The target, a DUF29 domain-containing protein from Pleurocapsa sp. CCALA 161, has the sequence: MEELLELEQCLLTSDIEKAIEITQELIEMSKADILRKIESYLKILLIHLIKQKVENRSTKSGNYSIKESSEQIKKINKRRKASGWYASEEELEEMCASVFGSAIGKASLEIFEGTLSESEIEEKINRKELIAQAIALMEN

The starting design, a 63-residue minibinder, has the sequence: MSEYEEKVEKAIKELEKENPEAYKQLKEFFNYVKQIENEELKDYLFRLFMIVAKKQIEEARKQ

Predicted starting complex, target first:
């Protein structure tokens, strides 16, 4: 890893300003990785909420997926030392909005064996309501 | 507090004795790393810091 080799060199030559600069880049890279993991689980959560709403039923496997993805998001989002979170509620809402189209696309392949188009699914749901439902599941 | 943080604190005290000039430069970086919230990154940087401190002690002993 080029950044880590450069960081070691900076520390050995006492270039502390550059060492801090490289470390700031590493912090941003690691935060982005955590947020990508959260985003992946948010998409799974939304897929199942969309399916549940459009099919107007709950299944044991669907309920498990909803529970598991919400628990994983809470676990990953929790900061270990501080009482805060990596992504705020507002950031989680933005992430949900950003992946919502992709979640509809995936749901369209699964709902009623793929017989509904994405626009037909869109007509049967309310994005704001489903995003609010997803956020509420992570509060508990 | 991570197990690595205690080991780094011990290494810093030894660095202060063996290579005071390197200590003066590196303590600011150590204090910066302590503030990092990502525990995996912090632990990695503490291990890197111990490697650097050991090398600086060895360099001082060659002179």
């Amino acid at each position: 890893m080029e950044e880590l080799l450069e960081l070691e060199q900076c520390l050995l030559t006492s270039d502390i300003e550059k060492a801090i600069e490289i470390t700031q880049e590493l912090i941003e890279m690691s935060k982005a990785d955590i947020l990508r993991k959260i985003e992946s689980y948010l998409k799974i959560l939304l897929i199942h909420l969309i399916k549940q709403k459009v099919e107007n039923r709950s299944t044991k496997s669907g309920n498990y997926s909803i529970k598991e993805s919400s628990e994983q998001i809470k676990k990953i989002n929790k900061r270990r030392k501080a009482s805060g979170w990596y992504a705020s509620e507002e950031e989680l809402e933005e992430m949900c909005a950003s992946v919502f189209g992709s979640a509809i696309g995936k749901a369209s392949l699964e709902i009623f064996e793929g017989t509904l188009s994405e626009s037909e699914i869109e007509e049967k749901i309310n994005r704001k309501e489903l995003i609010a439902q997803a956020i509420a599941l992570m509060e508990n | 507090m991570s197990e690595y943080e205690e080991k780094v604190e011990k290494a810093i005290k030894e660095l202060e004795k063996e290579n005071p000039e390197a200590y003066k430069q590196l303590k600011e970086f150590f204090n910066y790393v302590k503030q990092i919230e990502n525990e995996e990154l912090k632990d990695y940087l503490f291990r890197l810091f111990m490697i650097v401190a050991k090398k600086q002690i060895e360099e001082a002993r060659k002179q």

The site has two parts. One is a largely hydrophobic helical surface that includes target Leu7, Leu11, Leu12, Ile16, Ala19, Ile20 and Ile27. The other is a basic loop containing target Arg79, Arg80 and Lys81. The binder presents its second and third helices and the loop joining them.

All structures and effects on binding described here are computed rather than measured. Each design is made from, and compared with, the best one so far, called the template.

## Design 1: Helix 2 and the loop

Phe29→Leu + Tyr32→Trp + Ile36→Met alters three hydrophobic contacts. Phe29 lies against target Leu7, Leu11, Ile16 and Ala19, Tyr32 against target Ile20 and Thr23, and Ile36 against target Ile27. The design underperforms in silico and cannot be placed reliably on the target. Shape may matter here as well as hydrophobicity, though no single edit can be blamed.

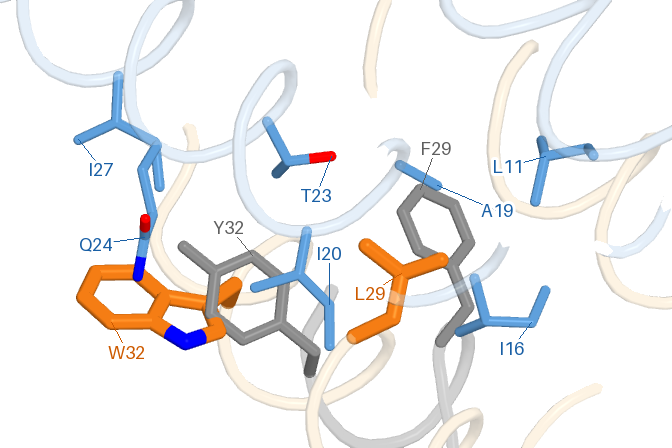
Phe29→Leu and Tyr32→Trp near target Leu11, Ile20 and Thr23, with old side chains gray, new ones orange and target residues blue. Only one of the repeated predictions is pictured each time, with dashes for its possible hydrogen bonds; the description keeps to bonds found in a majority of the models.

## Design 2: Position 52

Val52→Arg replaces a helix 3 residue resting on target Leu11 and Leu12. The result is inferior by the score, and its binding mode is uncertain. A long, charged side chain probably fits poorly against two leucines.

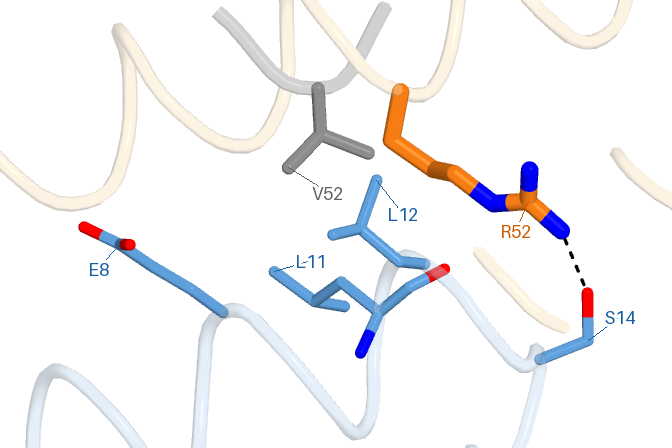
Val52→Arg near target Leu11 and Leu12.

## Design 3: Position 25

Gln25→Gly removes a helix 2 side chain that meets target Ser14 and Ile16. The edit is predicted to be advantageous and enters the template. Gly25 only grazes Ile16. Removing the glutamine may relieve crowding, but the contacts alone do not explain the gain.

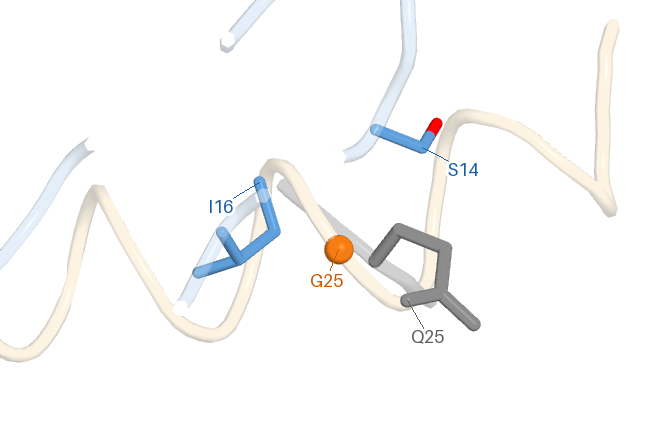
Gln25→Gly near target Ser14 and Ile16.

## Design 4: Position 29

Phe29→Met exchanges the ring that now contacts target Leu7, Leu11 and Ala19 for a flexible chain. The score is essentially unchanged, and the template stays. Met29 reaches target Leu11, Ile16 and Ala19, suggesting that another sizeable nonpolar residue can fill this space.

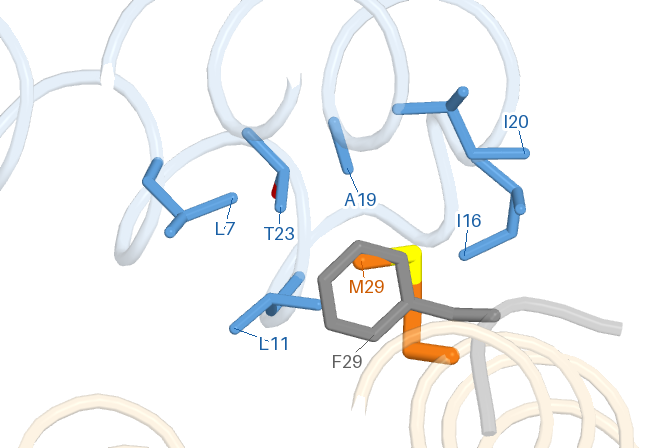
Phe29→Met among target Leu7, Leu11, Ile16 and Ala19.

## Design 5: Position 22

Ala22→Ser adds a hydroxyl where helix 2 just brushes target Ser14. The edit is predicted to be tolerated, without benefit, and is not kept. Ser22 remains equally peripheral.

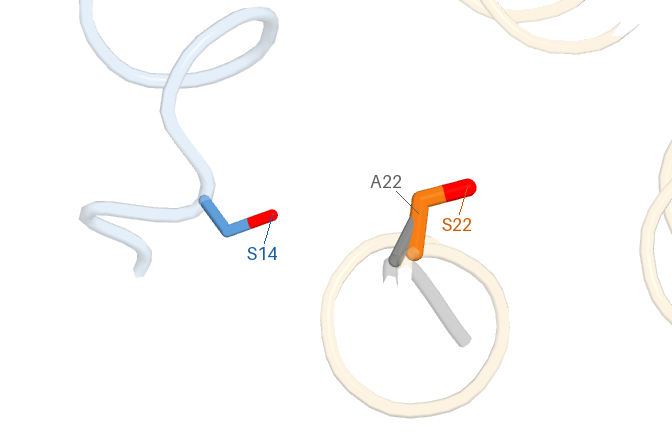
Ala22→Ser beside target Ser14.

## Design 6: Positions 8, 29 and 38

In Val8→Ala + Phe29→Tyr + Asn38→Asp, the valine has no persistent target contact, the phenylalanine meets target Leu7, Leu11 and Ala19, and the asparagine hydrogen-bonds to target Ser30. This design outperforms the template in silico and replaces it.

Tyr29 preserves the ring's contacts and adds a hydrogen bond to target Thr23. Asp38 keeps the Ser30 bond while placing negative charge near the basic loop, and Ala8 stays off the interface. Either the hydroxyl or the charge could help, but their effects are not separated.

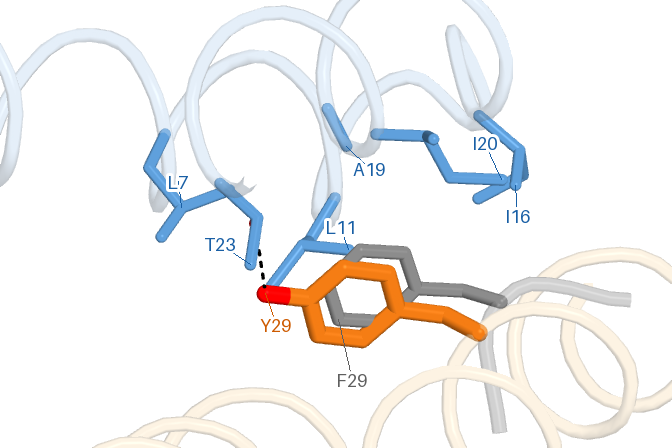
Phe29→Tyr near target Leu7, Leu11, Ala19 and Thr23.

## Design 7: Position 39

Glu39→Pro changes the start of helix 3, which leans on target Arg80. The design is comparable by the score, so the template stands. Proline, often accommodated in a helix's first turn, keeps the contact, which apparently needs no acidic group.

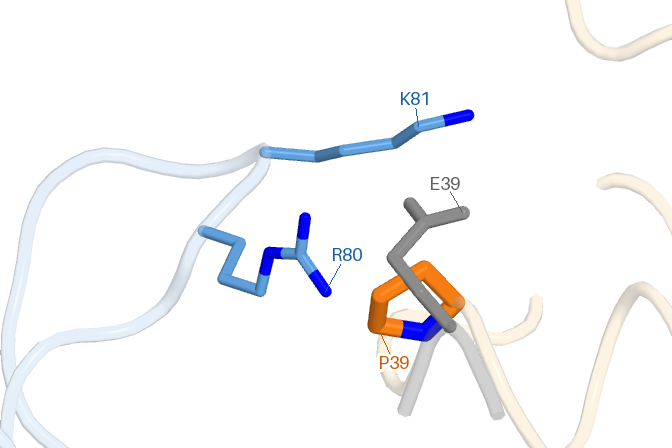
Glu39→Pro beside target Arg80 and Lys81.

## Design 8: Positions 28, 55 and 56

The edits are Glu28→Ala + Lys55→Asn + Gln56→Arg. Glu28 touches target Ile16, Lys55 contacts target Leu12 and forms a salt bridge with target Glu8, and Gln56 hydrogen-bonds to the Leu12 backbone. Predicted binding is about the same, and none is retained.

The Ile16 contact and the salt bridge disappear, while Arg56 bonds to target Ser14 and the backbones of Leu11 and Leu12. Gains and losses may cancel, or these contacts may matter little.

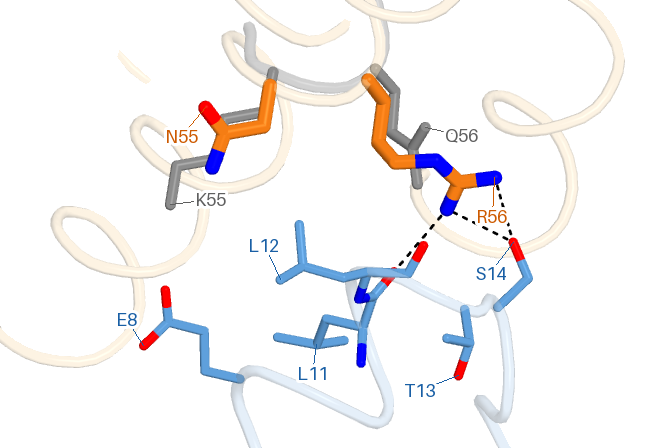
Gln56→Arg and Lys55→Asn near target Glu8, Leu12 and Ser14.

## Design 9: Positions 34, 39 and 42

Lys34→Ala + Glu39→Pro + Lys42→Ala acts opposite the basic loop. Both lysines lie near target Lys81, the first only marginally, and Glu39 contacts target Arg80. The combination is predicted to bind more tightly and becomes the template.

Target Arg80 now hydrogen-bonds to the binder backbone at Ala34 and Ile36, rests against Pro39 and Ala42, and forms a salt bridge with binder Glu5. Binder Glu37 loses its salt bridge to target Arg79. Since Pro39 alone was neutral, removing the lysines plausibly helps by easing repulsion and making room for Arg80.

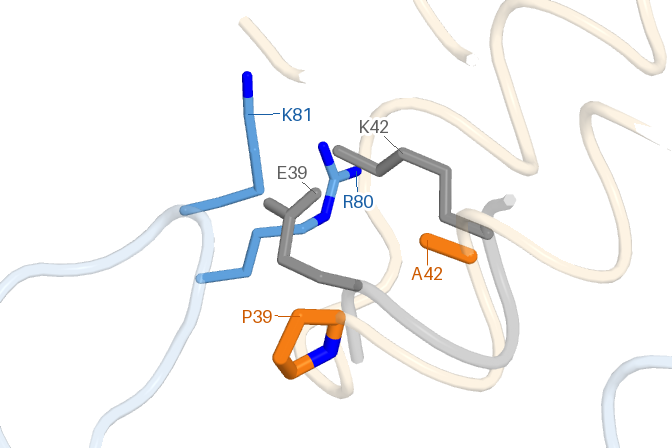
Glu39→Pro and Lys42→Ala near target Arg80 and Lys81.

## Design 10: Positions 32 and 37

Tyr32→Val + Glu37→Asp shortens two side chains. Tyr32 covers target Ile20, Thr23 and Ile27, while Glu37 engages target Arg79 through Ala82, as well as Tyr86. The pair is superior by the score, and both edits are carried forward.

Val32 touches only Ile20, which binder Glu28 now also reaches. Asp37 retains hydrogen bonds to the backbone of target Arg80, Lys81 and Ala82. The shorter acid may hold this loop with less flexibility, but the gain cannot be assigned to either edit.

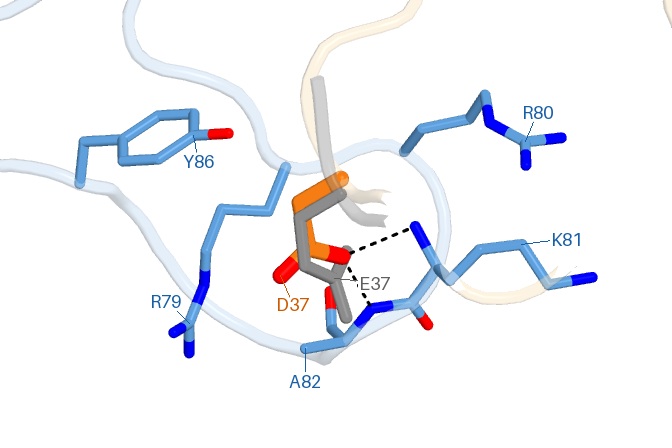
Glu37→Asp beside target Arg79, Arg80, Lys81 and Ala82.

## Design 11: Position 46

Phe46→Arg replaces a helix 3 ring at the fringe of target Arg80. The edit is predicted to be damaging. Arg46 finds no lasting partner, and Arg80 loses its bonds to binder Glu5 and the backbone of Val33 and Ala34. Although binder Asp37 gains a salt bridge to target Arg79, the added positive charge or the missing ring seems to unsettle Arg80.

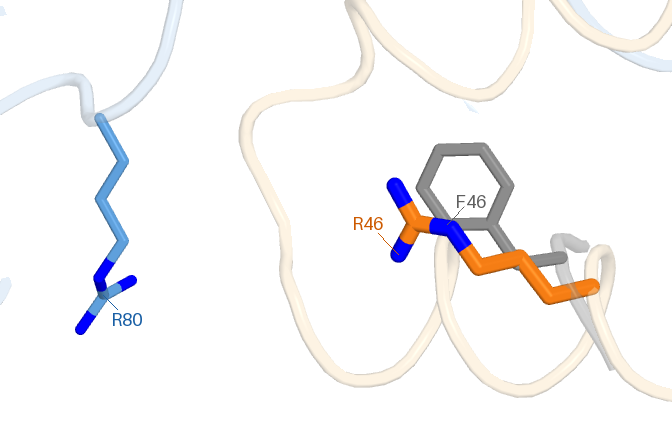
Phe46→Arg near target Arg80.

## Design 12: Position 35

Gln35→Glu introduces an acid at the end of helix 2, in faint contact with target Arg80 and Lys81. It makes no appreciable difference in silico and is set aside. Glu35 stays marginal, probably too loosely engaged for its charge to count.

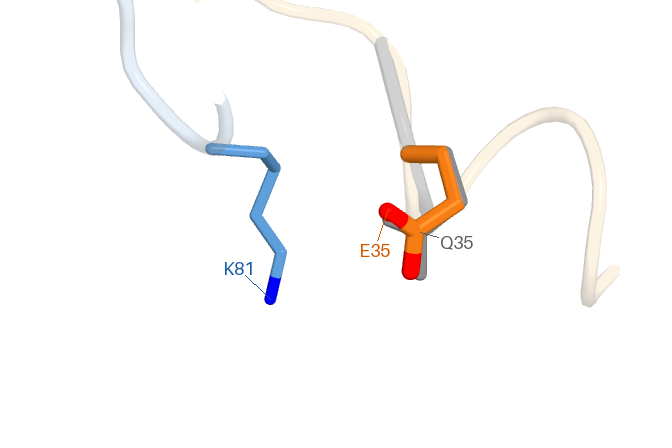
Gln35→Glu near target Lys81.

## Design 13: Position 55

Lys55→Arg alters the helix 3 residue that pairs with target Glu8 and touches Leu12. The design scores level with the template, which is retained. Arg55 keeps the Leu12 contact without the salt bridge, suggesting that the bridge contributes little.

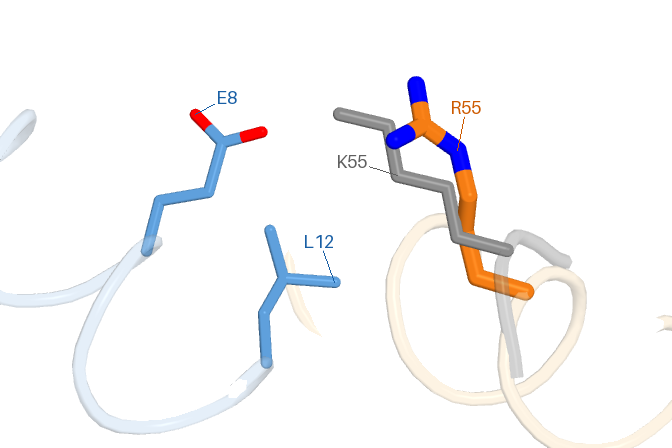
Lys55→Arg near target Glu8 and Leu12.

## Design 14: Positions 29, 44 and 55

Tyr29→Phe + Tyr44→Phe + Lys55→Ile removes three polar groups. Tyr29 sits among target Leu7, Leu11 and Ala19 and bonds to Thr23, Tyr44 meets target Leu4, and Lys55 contacts target Glu8 and Leu12. Together the edits are predicted to be tolerated, leaving the template unchanged.

Phe29 still touches Leu7 and Leu11, Phe44 touches Leu4, and Ile55 touches Leu12. Nonpolar contact appears sufficient, which cautions against crediting the Thr23 hydrogen bond for the gain in design 6.

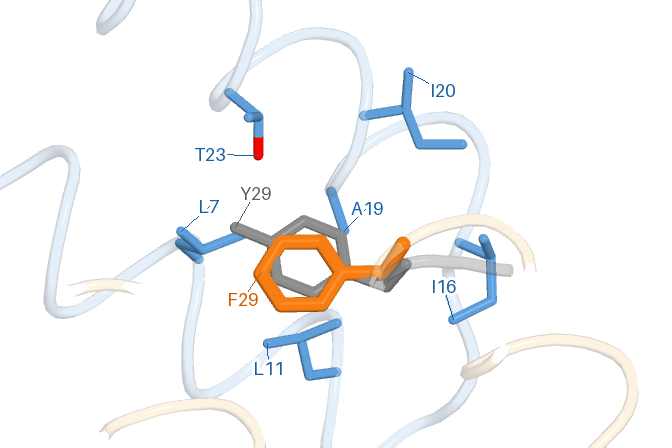
Tyr29→Phe near target Leu7, Leu11 and Thr23.

## Design 15: Positions 37, 38 and 42

The edits are Asp37→Glu + Asp38→Asn + Ala42→Arg. Asp37 binds the backbone of the basic loop, Asp38 bonds to target Ser30 and Tyr86 and touches Ile34, and Ala42 adjoins target Arg80. This design is predicted to bind much more weakly.

Glu37 forms a salt bridge with target Arg79 but loses the backbone bonds, Asn38 loses its hydrogen bonds, and Arg42 puts like charge beside Arg80. Binder Val33, Ile36 and Pro39 also release Arg80. Glu37 and Asn38 both served in earlier templates, so Arg42 is a plausible culprit, though it is not tested alone.

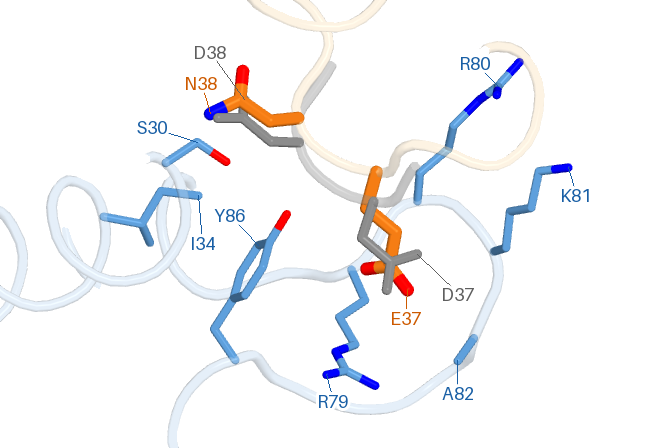
Asp37→Glu and Asp38→Asn near target Ser30, Arg79, Arg80 and Tyr86.

## Design 16: Positions 45, 46 and 48

Leu45→Phe + Phe46→Lys + Leu48→Lys reworks the middle of helix 3. Leu45 skims target Leu7, Thr23 and Leu26, Phe46 skims target Arg80, and Leu48 lies against target Leu7, Glu8 and Leu11. The design is far inferior by the score.

Phe45 contacts Leu7 and Leu26, Lys46 approaches the like-charged target Lys81, and Lys48 trades its nonpolar contacts for a salt bridge with Glu8. Binder Glu5 and Leu26 also lose their partners. Poorer hydrophobic packing and charge repulsion probably both contribute.

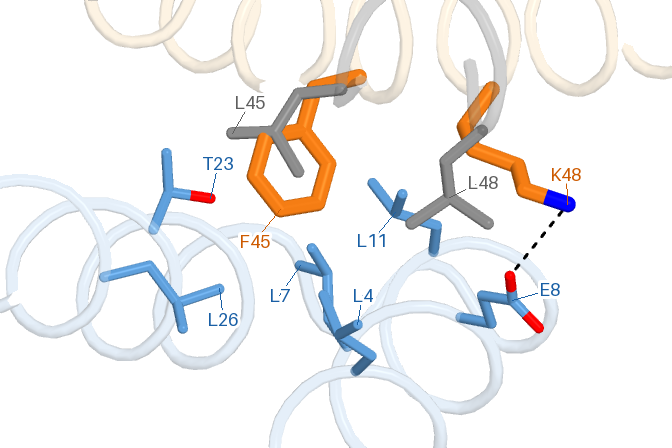
Leu45→Phe and Leu48→Lys near target Leu7, Glu8, Leu11 and Leu26.

## Design 17: Positions 29, 37 and 38

Tyr29→Thr + Asp37→Trp + Asp38→Ile replaces the ring that meets target Leu7, Leu11, Ala19 and Thr23, along with the acids that hold the basic loop and target Ser30. The design underperforms severely in silico, and no dependable complex emerges. Threonine probably underfills the hydrophobic site, while the nonpolar loop residues cannot reproduce the carboxylates' hydrogen bonds.

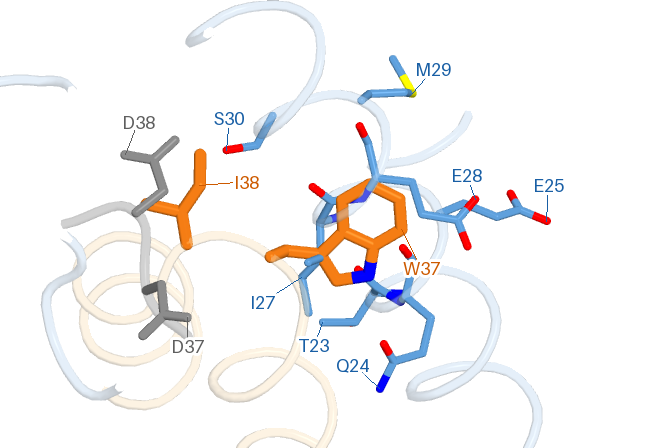
Asp37→Trp and Asp38→Ile, laid onto the earlier design's pose, with target Thr23, Ile27 and Ser30.

## What the predictions favor

The best overall is design 10, with the sequence: MSEYEEKAEKAIKELEKENPEAYKGLKEYFNVVAQIDDPELADYLFRLFMIVAKKQIEEARKQ

It combines the edits of designs 3, 6, 9 and 10, has a confidently modelled interface, and is far superior to the starting design by the score.

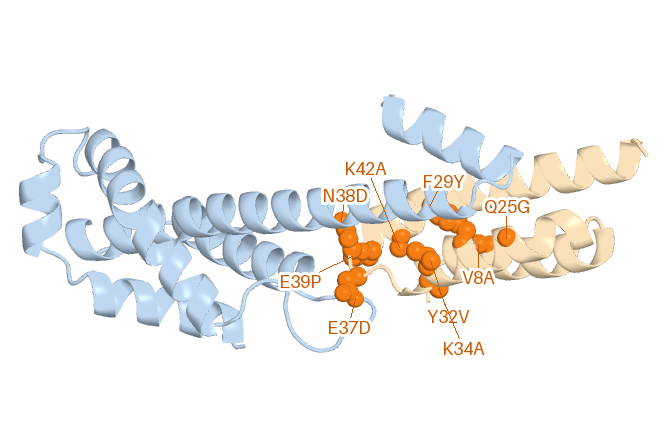
The final complex, with the target pale blue, the binder pale orange and side chains that differ from the start as orange spheres.

Against the target's helical surface, the predictions favor a large, mostly nonpolar residue at binder position 29 (Tyr, Phe or Met), with hydrophobic Leu48 and Val52 covering target Leu7, Leu11 and Leu12. Binder Leu26, Ile36, Leu41 and Tyr44 extend this contact. Glycine is preferred to glutamine at position 25, and valine suffices at 32. Positions 22, 35 and 55 appear permissive.

At the basic loop, the favored arrangement has binder Asp37 bonding to the target backbone and Asp38 to target Ser30. Ala34, Pro39 and Ala42 leave room for target Arg80 to reach the binder backbone and Glu5. The predictions argue against positive charge at binder positions 42 and 46, charged residues at 48 and 52, and exchanging hydrophobic packing or backbone hydrogen bonds for a single salt bridge.